Side-chain replacements in a nanobody against a DUF4258 domain-containing protein

The target is a DUF4258 domain-containing protein, and the sequence used here may be just one domain of it. The site is mostly helical, with some strand and loop at its edge, and it mixes nonpolar side chains with charged ones.

Target sequence: MNISWIRKKILSGDYLWSMHADVERRNDNLEIADVEKALTKGKILETYPEDPRGKSSLVYGYSKNQAIHIVCGKNKQDKLVIITVYKPTLPKWKNTTERNKK

Starting binder, a nanobody (VHH): QVQLQESGGGLVQAGGSLRLSCTTSGFTSNRYALSWFRQAPGEEREFVGAIIRFDGSTYYADSVKGRFTISRDNAKNTFYLQMNSLKTEDTAVYYCAALLFGSSPGQPILYWGQGTQVTVSS

Modelled complex:
Amino acid sequence: MNISWIRKKILSGDYLWSMHADVERRNDNLEIADVEKALTKGKILETYPEDPRGKSSLVYGYSKNQAIHIVCGKNKQDKLVIITVYKPTLPKWKNTTERNKK
Amino acid sequence: QVQLQESGGGLVQAGGSLRLSCTTSGFTSNRYALSWFRQAPGEEREFVGAIIRFDGSTYYADSVKGRFTISRDNAKNTFYLQMNSLKTEDTAVYYCAALLFGSSPGQPILYWGQGTQVTVSS
């Protein structure tokens, strides 16, 4: 799963939201379109090949000058799955792209 | 209601060029993407490329990158697929499509045109 594949899936309508991701975007006051824009223009920041839910990637993008993190996986039908969405904030994130180690 | 209509398909020799048009209507906002797909007989529909309405960004499948260009004329509500250096492998029915951003989760809204045939002869 690379960024070109992710972008293609969004632009093809070949993607799904998990319930968890939809709840989280609402809690962070993010519109669906903000997340879609962040995915289409984003970059992969981290990959999680050992995720027990399956292989996934963290995408970093922006909408309306708001940094957005999206964890993406894929299902058995080769559709993109939006697993988690959040604004990167302290203390977990030093800035929009760097984790705090401690 | 969103409507899409393709035109410009036809027969062209390998190495040649062709421009497809998609006339659009019925959008209530600028929060959508316009895309081209193609389908050859016996194959699955393939993403070709897209243009994002609100910022004009374009994206292409690797198989067409460098040969195909998507552009838009907002005054005419039309977007284009310029196809250069055509190969016999580009023979397909070409569809334009519109993806509305901000749809309810789990149900992306995608509208399709009727398709236009492109045939590339050797």

However plausible they look, the structures and binding effects described here are computed, not measured. Residues are numbered sequentially along each chain, not by an antibody scheme.

At the start, the nanobody uses its three binding loops, CDR1 to CDR3, and part of its framework. CDR1 reaches target Glu31, CDR2 meets target Arg7, Lys37 and Lys41, and CDR3 spreads over a patch that includes target Leu11, Trp17 and Glu36. Framework Phe37 rests on target Ser12, and framework Phe47 on target Lys8 and Leu11. Each round modifies the best design so far and is compared with it.

Round 1 puts valine in place of Phe101 in CDR3, and the variant is predicted to bind far worse. The phenylalanine lies against target Glu36, whereas with valine the nanobody cannot be placed reliably on the target. Valine is also nonpolar, but probably too short to cover the same surface. Phe101 stays.

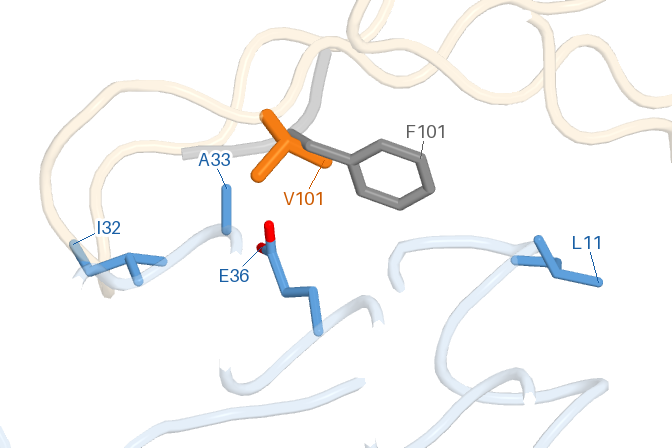
Valine in place of Phe101 is overlaid on the earlier pose near target Leu11 and Glu36, with the old side chain gray, the new one orange and target residues blue. In every panel, a dashed line is a polar contact in that particular model; a bond that most other predictions lack is treated as absent in the text.

Round 2 combines asparagine in place of Arg31 in CDR1 with arginine in place of Leu99 in CDR3. The pair comes out ahead in the prediction. Binder position 31 trades a salt bridge with target Glu31 for a hydrogen bond to target Lys37. Arg99 keeps the leucine's contact with target Leu11 and reaches more of the target, touching Gly13, hydrogen bonding to the Ile10 backbone and forming a salt bridge with Glu36. Binder Ala50 and Pro108 lose touch with target Leu11 and Tyr15, respectively. The new polar contacts may outweigh these losses, though neither replacement can be credited alone. Both are carried forward.

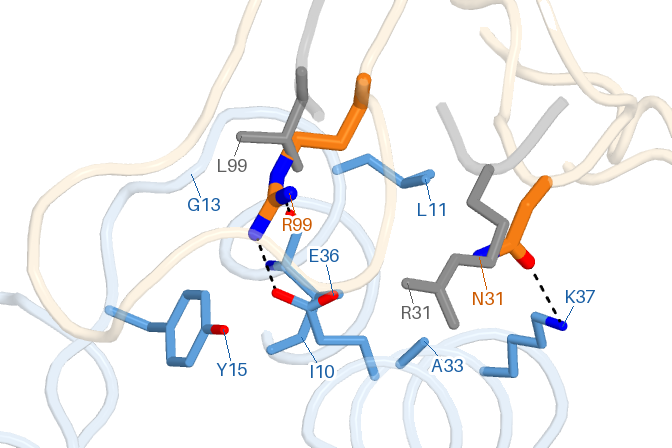
Arginine in place of Leu99 and asparagine in place of Arg31 appear with target Ile10, Leu11, Glu36 and Lys37.

In round 3, tryptophan in place of Tyr59 in CDR2 and phenylalanine in place of Ser104 in CDR3 are together predicted to destabilize the complex. Trp59 keeps the tyrosine's contacts with target Arg7 and Lys41 and adds Thr40. Ser104 grazes target Ile32, while Phe104 finds no lasting partner. An exposed nonpolar ring could be a cost, but the contacts do not show which change is responsible. Neither is kept.

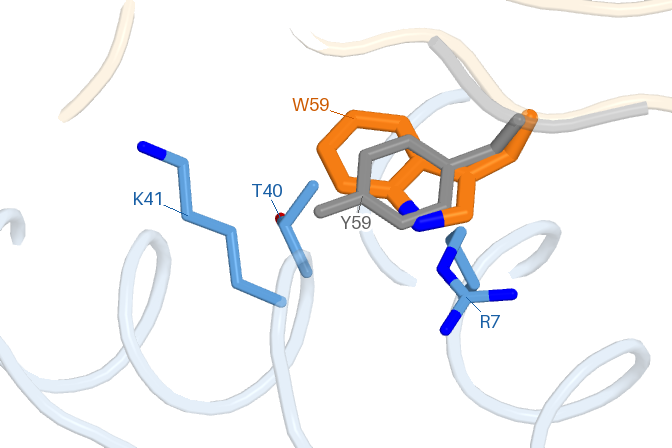
Tryptophan in place of Tyr59 is shown beside target Arg7, Thr40 and Lys41.

With glutamate in place of Gly102 in CDR3, the round 4 variant is expected to be a weaker binder. The glycine's backbone hydrogen bond to target Glu36 disappears, and the glutamate only brushes target Ala33. Binder Phe101 loses target Ala33, and binder Pro105 loses target Trp17 and Ile32, although binder Ser57 gains a hydrogen bond to target Lys41. An acidic side chain so near target Glu36 plausibly pushes the loop away. Gly102 remains.

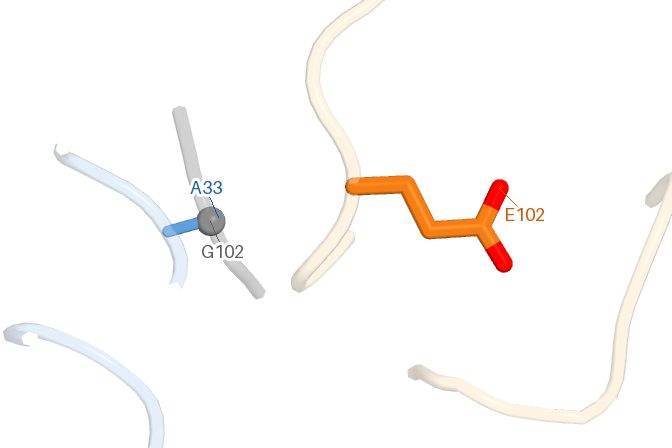
Glutamate in place of Gly102 is shown near target Ala33, with the earlier binder overlaid on the new pose.

Round 5 tries glycine in place of Arg99 and comes out far behind in the prediction. The arginine engages target Ile10, Leu11, Gly13 and Glu36, and without it no dependable bound arrangement emerges. Removing the side chain probably empties a central part of the interface and may also loosen CDR3. The replacement is dropped.

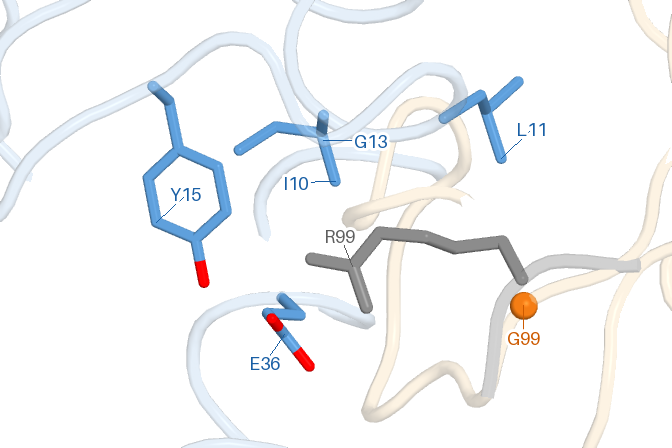
Glycine in place of Arg99 is overlaid on the earlier pose among target Ile10, Leu11, Gly13 and Glu36.

Round 6 brings leucine in place of Ile52 in CDR2, which is predicted to stabilize the complex. Isoleucine rests on target Thr40, while leucine reaches both Thr40 and Lys41, and binder Tyr59 now touches Thr40 too. The side chains are isomers, so the likely difference is shape: leucine branches farther from the backbone, where it may meet the nonpolar stem of the lysine. Leu52 joins the best design so far.

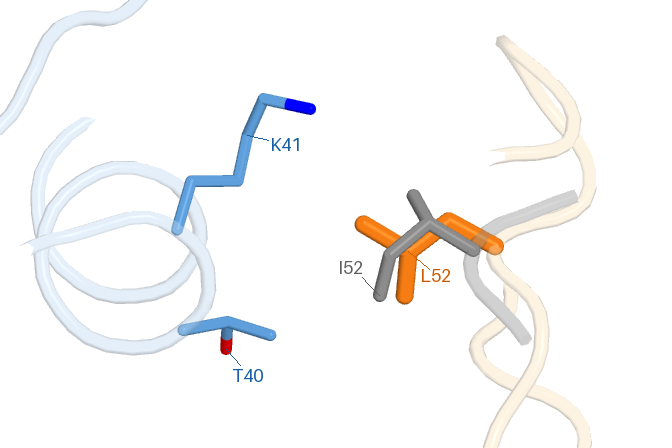
Leucine in place of Ile52 is drawn with target Thr40 and Lys41.

Tyrosine in place of Arg99, in round 7, gives a design that is expected to be a stronger binder. The salt bridge to target Glu36 and the bond to the target Ile10 backbone go, as does the contact between binder Tyr59 and target Thr40. In exchange, Tyr99 lies against target Leu11, Gly13 and Glu36 and hydrogen bonds to target Tyr15 and Glu36. A rigid ring with a polar tip seems to suit this mixed patch better than a flexible, charged chain. Tyr99 is carried forward.

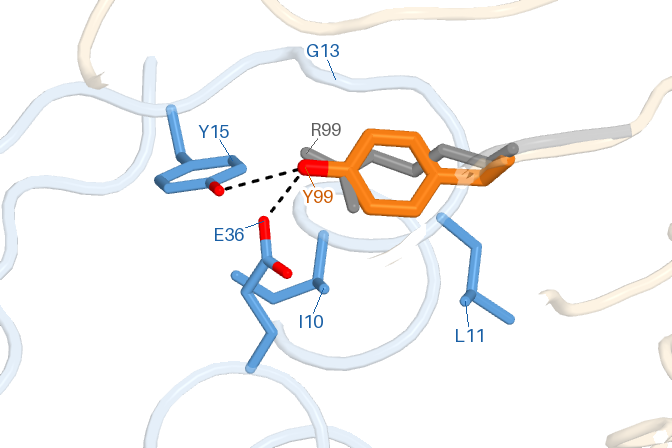
Tyrosine in place of Arg99 appears with target Leu11, Gly13, Tyr15 and Glu36.

Round 8 pairs phenylalanine in place of Asp55 in CDR2 with tyrosine in place of Gly102, and is predicted to destabilize the complex severely. Beforehand, Asp55 forms a salt bridge with target Lys41 and Gly102 bonds to target Glu36; afterward, the binder's position is uncertain. Lost charge pairing, a crowded loop or both could be responsible. Both replacements are discarded.

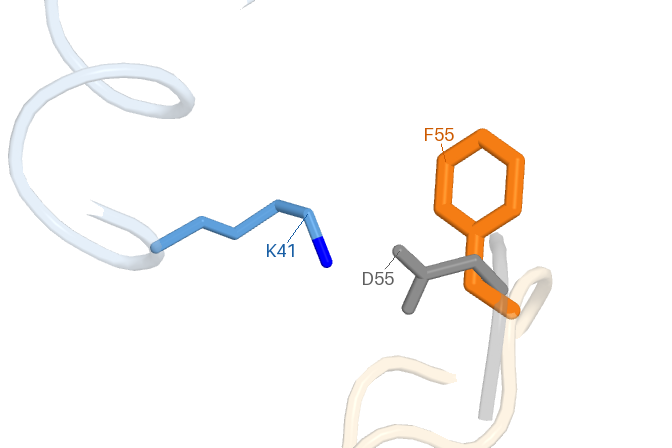
Phenylalanine in place of Asp55 is overlaid on the earlier pose beside target Lys41.

In round 9, with arginine in place of Ser35 in CDR1, the nanobody is predicted to bind much worse. The serine makes only glancing contact with target Leu11, and the variant has no convincing placement. There is probably little room for a long, charged side chain beside that leucine, so Ser35 stays.

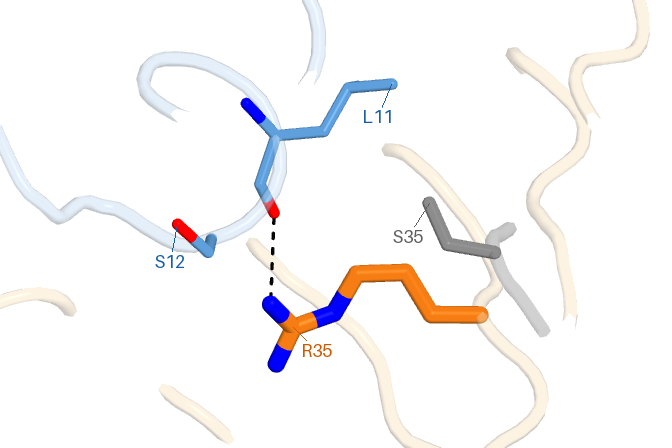
Arginine in place of Ser35 is shown near target Leu11 and Ser12.

Round 10 introduces aspartate in place of Ser35 and phenylalanine in place of Tyr59, and falls far behind in the prediction. The original residues lie by target Leu11 and Arg7, respectively, but the variant's contacts cannot be trusted. Burying an acid near the leucine may be costly, though its effect cannot be separated from losing the tyrosine hydroxyl. Neither change is kept.

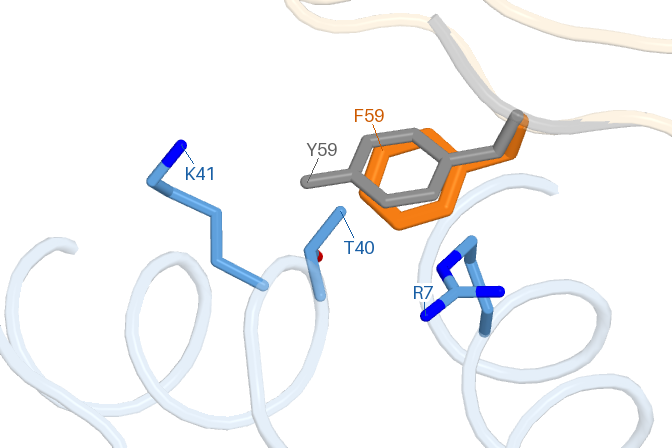
Phenylalanine in place of Tyr59 is overlaid on the earlier pose with target Arg7, Thr40 and Lys41.

Arginine in place of the binder's Ala33 in CDR1, in round 11, is expected to make a far weaker binder. Like Ser35, this alanine just skims target Leu11, and with arginine no clear binding arrangement is found. A light contact may mark a tight space instead of room to grow. The alanine is retained.

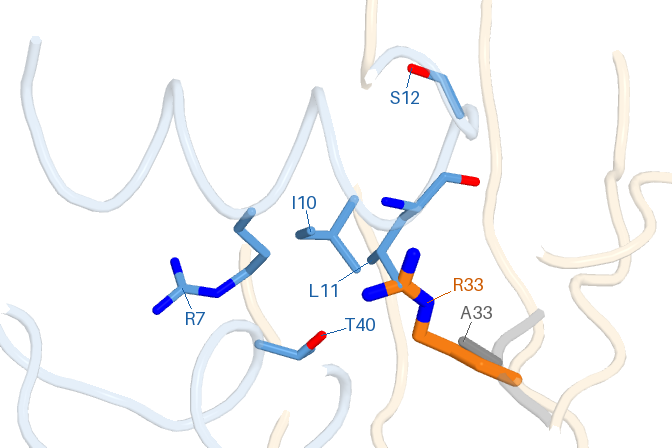
Arginine in place of binder Ala33 is overlaid on the earlier pose near target Ile10, Leu11 and Thr40.

Round 12 combines aspartate in place of Ser35 with asparagine in place of Tyr99. The result is predicted to bind far worse, and it cannot be positioned with confidence. Asparagine is probably too short to span target Leu11, Tyr15 and Glu36 as tyrosine does, but the aspartate again brings charge toward Leu11, so the cause is unresolved. The pair is set aside.

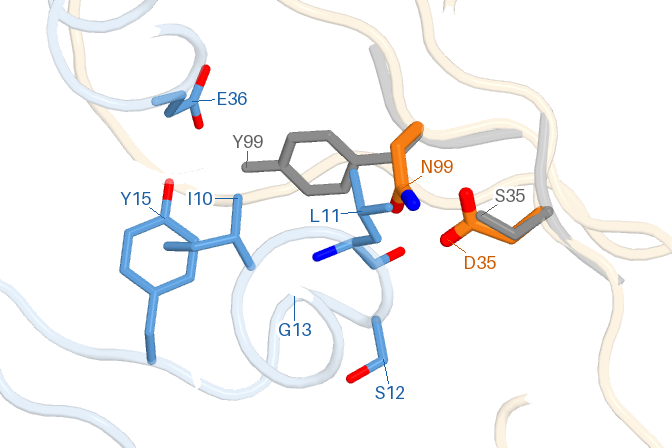
Asparagine in place of Tyr99 and aspartate in place of Ser35 are overlaid on the earlier pose with target Leu11, Tyr15 and Glu36.

In round 13, glycine in place of binder Ala33 and proline in place of Gly102 are predicted to destabilize the complex greatly. No reliable structure results. The first removes a methyl group near target Leu11, and the second removes a backbone amide hydrogen and stiffens the loop where it bonds to target Glu36. Either could matter, and neither is adopted.

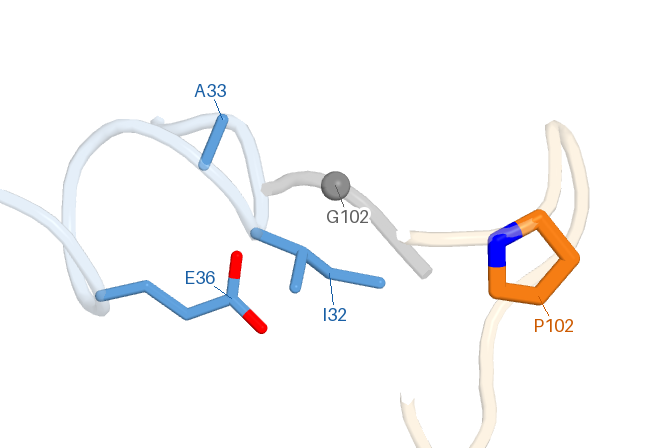
Proline in place of Gly102 is overlaid on the earlier pose beside target Ile32, Ala33 and Glu36.

Round 14 puts tyrosine in place of Gly106 in CDR3 and comes out about level in the prediction. Neither residue holds a consistent contact with the target, which probably explains why the added ring matters so little. Gly106 stays.

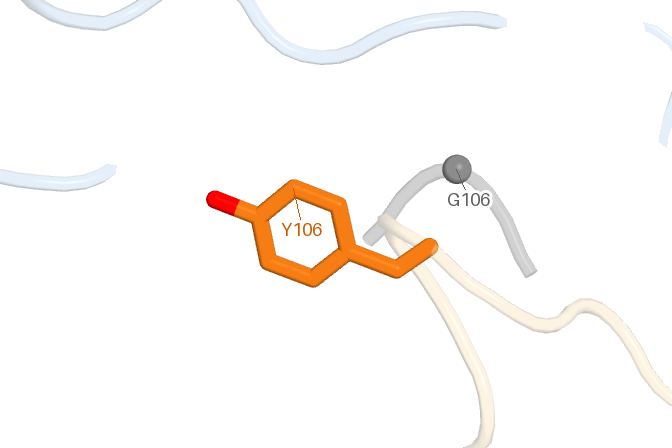
Tyrosine in place of Gly106 is shown with no target residue near enough to draw.

With isoleucine in place of Leu52, the round 15 variant is predicted to bind worse. Contact with target Thr40 survives, but this residue no longer reaches target Lys41. This mirrors round 6 and supports the preference for leucine, now with Tyr99 present. Leu52 is kept.

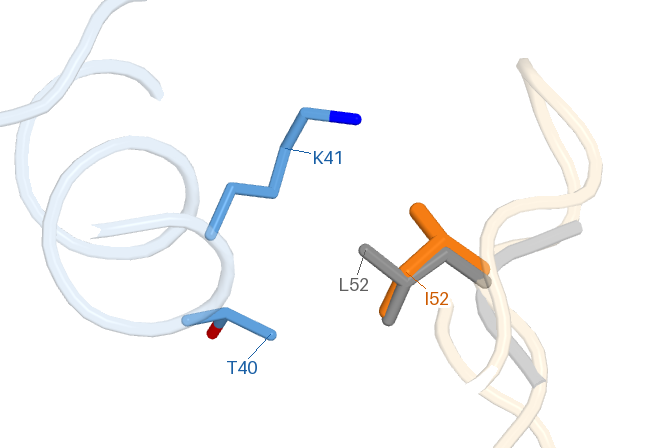
Isoleucine in place of Leu52 is drawn with target Thr40 and Lys41.

Round 16 joins glutamate in place of Gly102 with proline in place of its CDR3 neighbor Ser103, and comes out behind in the prediction. The backbone bond to target Glu36 again gives way to a faint touch on target Ala33, and Pro103 lacks the serine's light contacts with target Ile32 and Glu36. Binder Tyr99 also loses target Gly13, and binder Phe101 loses target Leu11 and Ala33. As in round 4, the disturbance seems to spread along the loop. Both replacements are dropped.

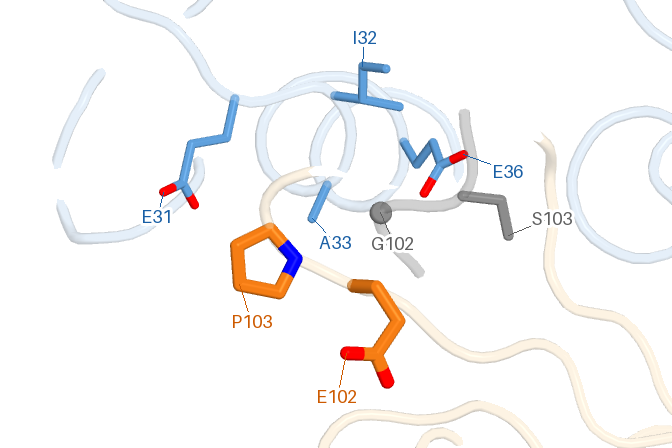
Glutamate in place of Gly102 and proline in place of Ser103 appear with target Ile32, Ala33 and Glu36.

Round 17 has glutamine in place of Leu52 and is expected to yield a much weaker binder. A hydrogen bond to target Thr40 replaces the packing against Thr40 and Lys41, while target Leu11 gains contact with binder Ala50 and loses it with binder Phe101. The new bond probably does not repay the cost of drawing a polar amide out of water and giving up a nonpolar fit. Leucine remains.

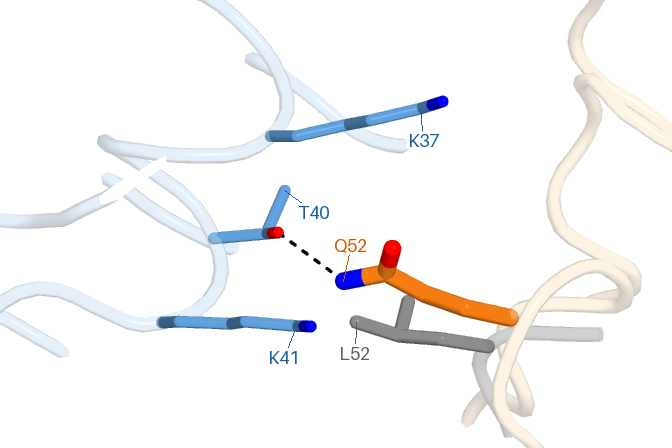
Glutamine in place of Leu52 is shown with target Lys37, Thr40 and Lys41.

In round 18, aspartate in place of Tyr59 is predicted to destabilize the complex sharply. Aspartate still touches target Arg7 but forms no salt bridge, despite the opposite charges. Binder Leu52 loses target Thr40, which binder Phe101 picks up, and binder Ser57 loses its hydrogen bond to target Lys41. The tyrosine ring may help seat CDR2 as a whole, and it is retained.

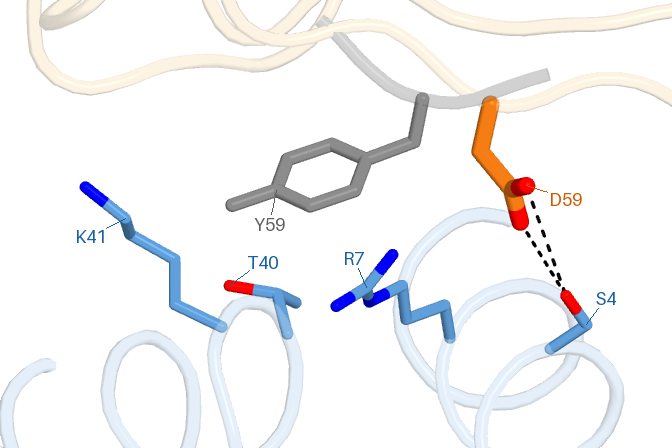
Aspartate in place of Tyr59 appears beside target Arg7, Thr40 and Lys41.

Round 19 tries tryptophan in place of Gly102, which comes out far behind in the prediction. The glycine backbone bonds to target Glu36, whereas the variant has no trustworthy placement. Like the other replacements here, this suggests that the close approach depends on glycine's small size or backbone freedom. Gly102 stays.

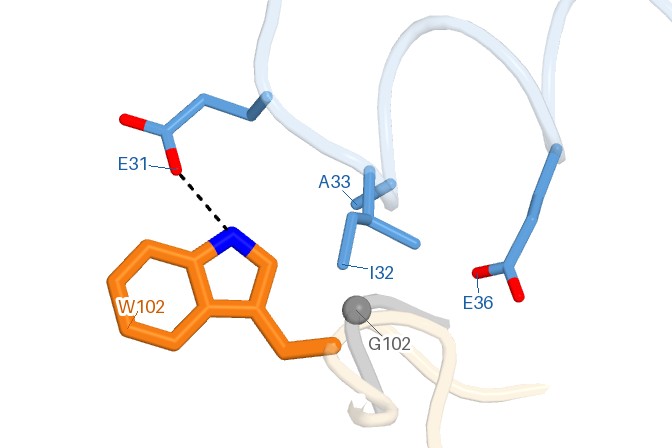
Tryptophan in place of Gly102 is shown near target Glu31, Ile32, Ala33 and Glu36.

The best design overall is the one from round 7, with asparagine in place of Arg31, leucine in place of Ile52 and tyrosine in place of Leu99. It is predicted to bind far better than the start, and its modelled interface is moderately confident.

Final sequence: QVQLQESGGGLVQAGGSLRLSCTTSGFTSNNYALSWFRQAPGEEREFVGAILRFDGSTYYADSVKGRFTISRDNAKNTFYLQMNSLKTEDTAVYYCAAYLFGSSPGQPILYWGQGTQVTVSS

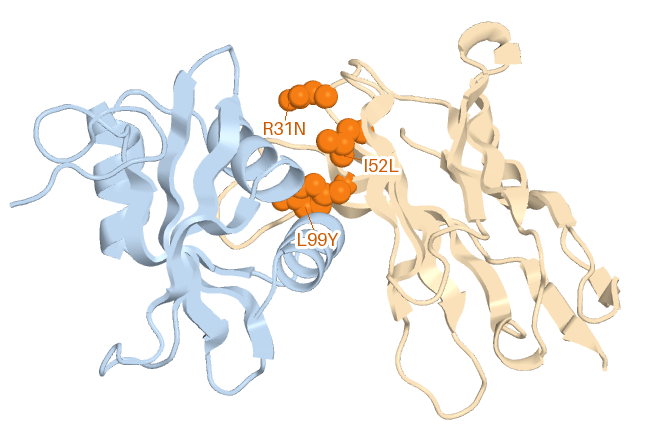
The whole final complex is shown with the target pale blue, the binder pale orange and the side chains that differ from the start as orange spheres.

The predictions favor a binder whose CDR3 covers target Leu11 and Glu36 with aromatic side chains: tyrosine at 99, which also hydrogen bonds to target Tyr15 and Glu36, and phenylalanine at 101. Beside them they favor glycine at 102, whose backbone meets Glu36. In CDR2 they prefer leucine at 52 against target Thr40 and Lys41, and tyrosine at 59 against target Arg7. Binder Asn31 and Asp55 supply polar partners for target Lys37 and Lys41, though neither is tested alone. Binder Phe37, Phe47, Pro105, Pro108 and Leu110 provide further nonpolar contact but are never varied.

The predictions disfavor shrinking binder residues 99 or 101, replacing Gly102, or putting a polar amide at 52 or a short acid at 59. They also favor keeping binder positions 33 and 35 small and uncharged where they face target Leu11.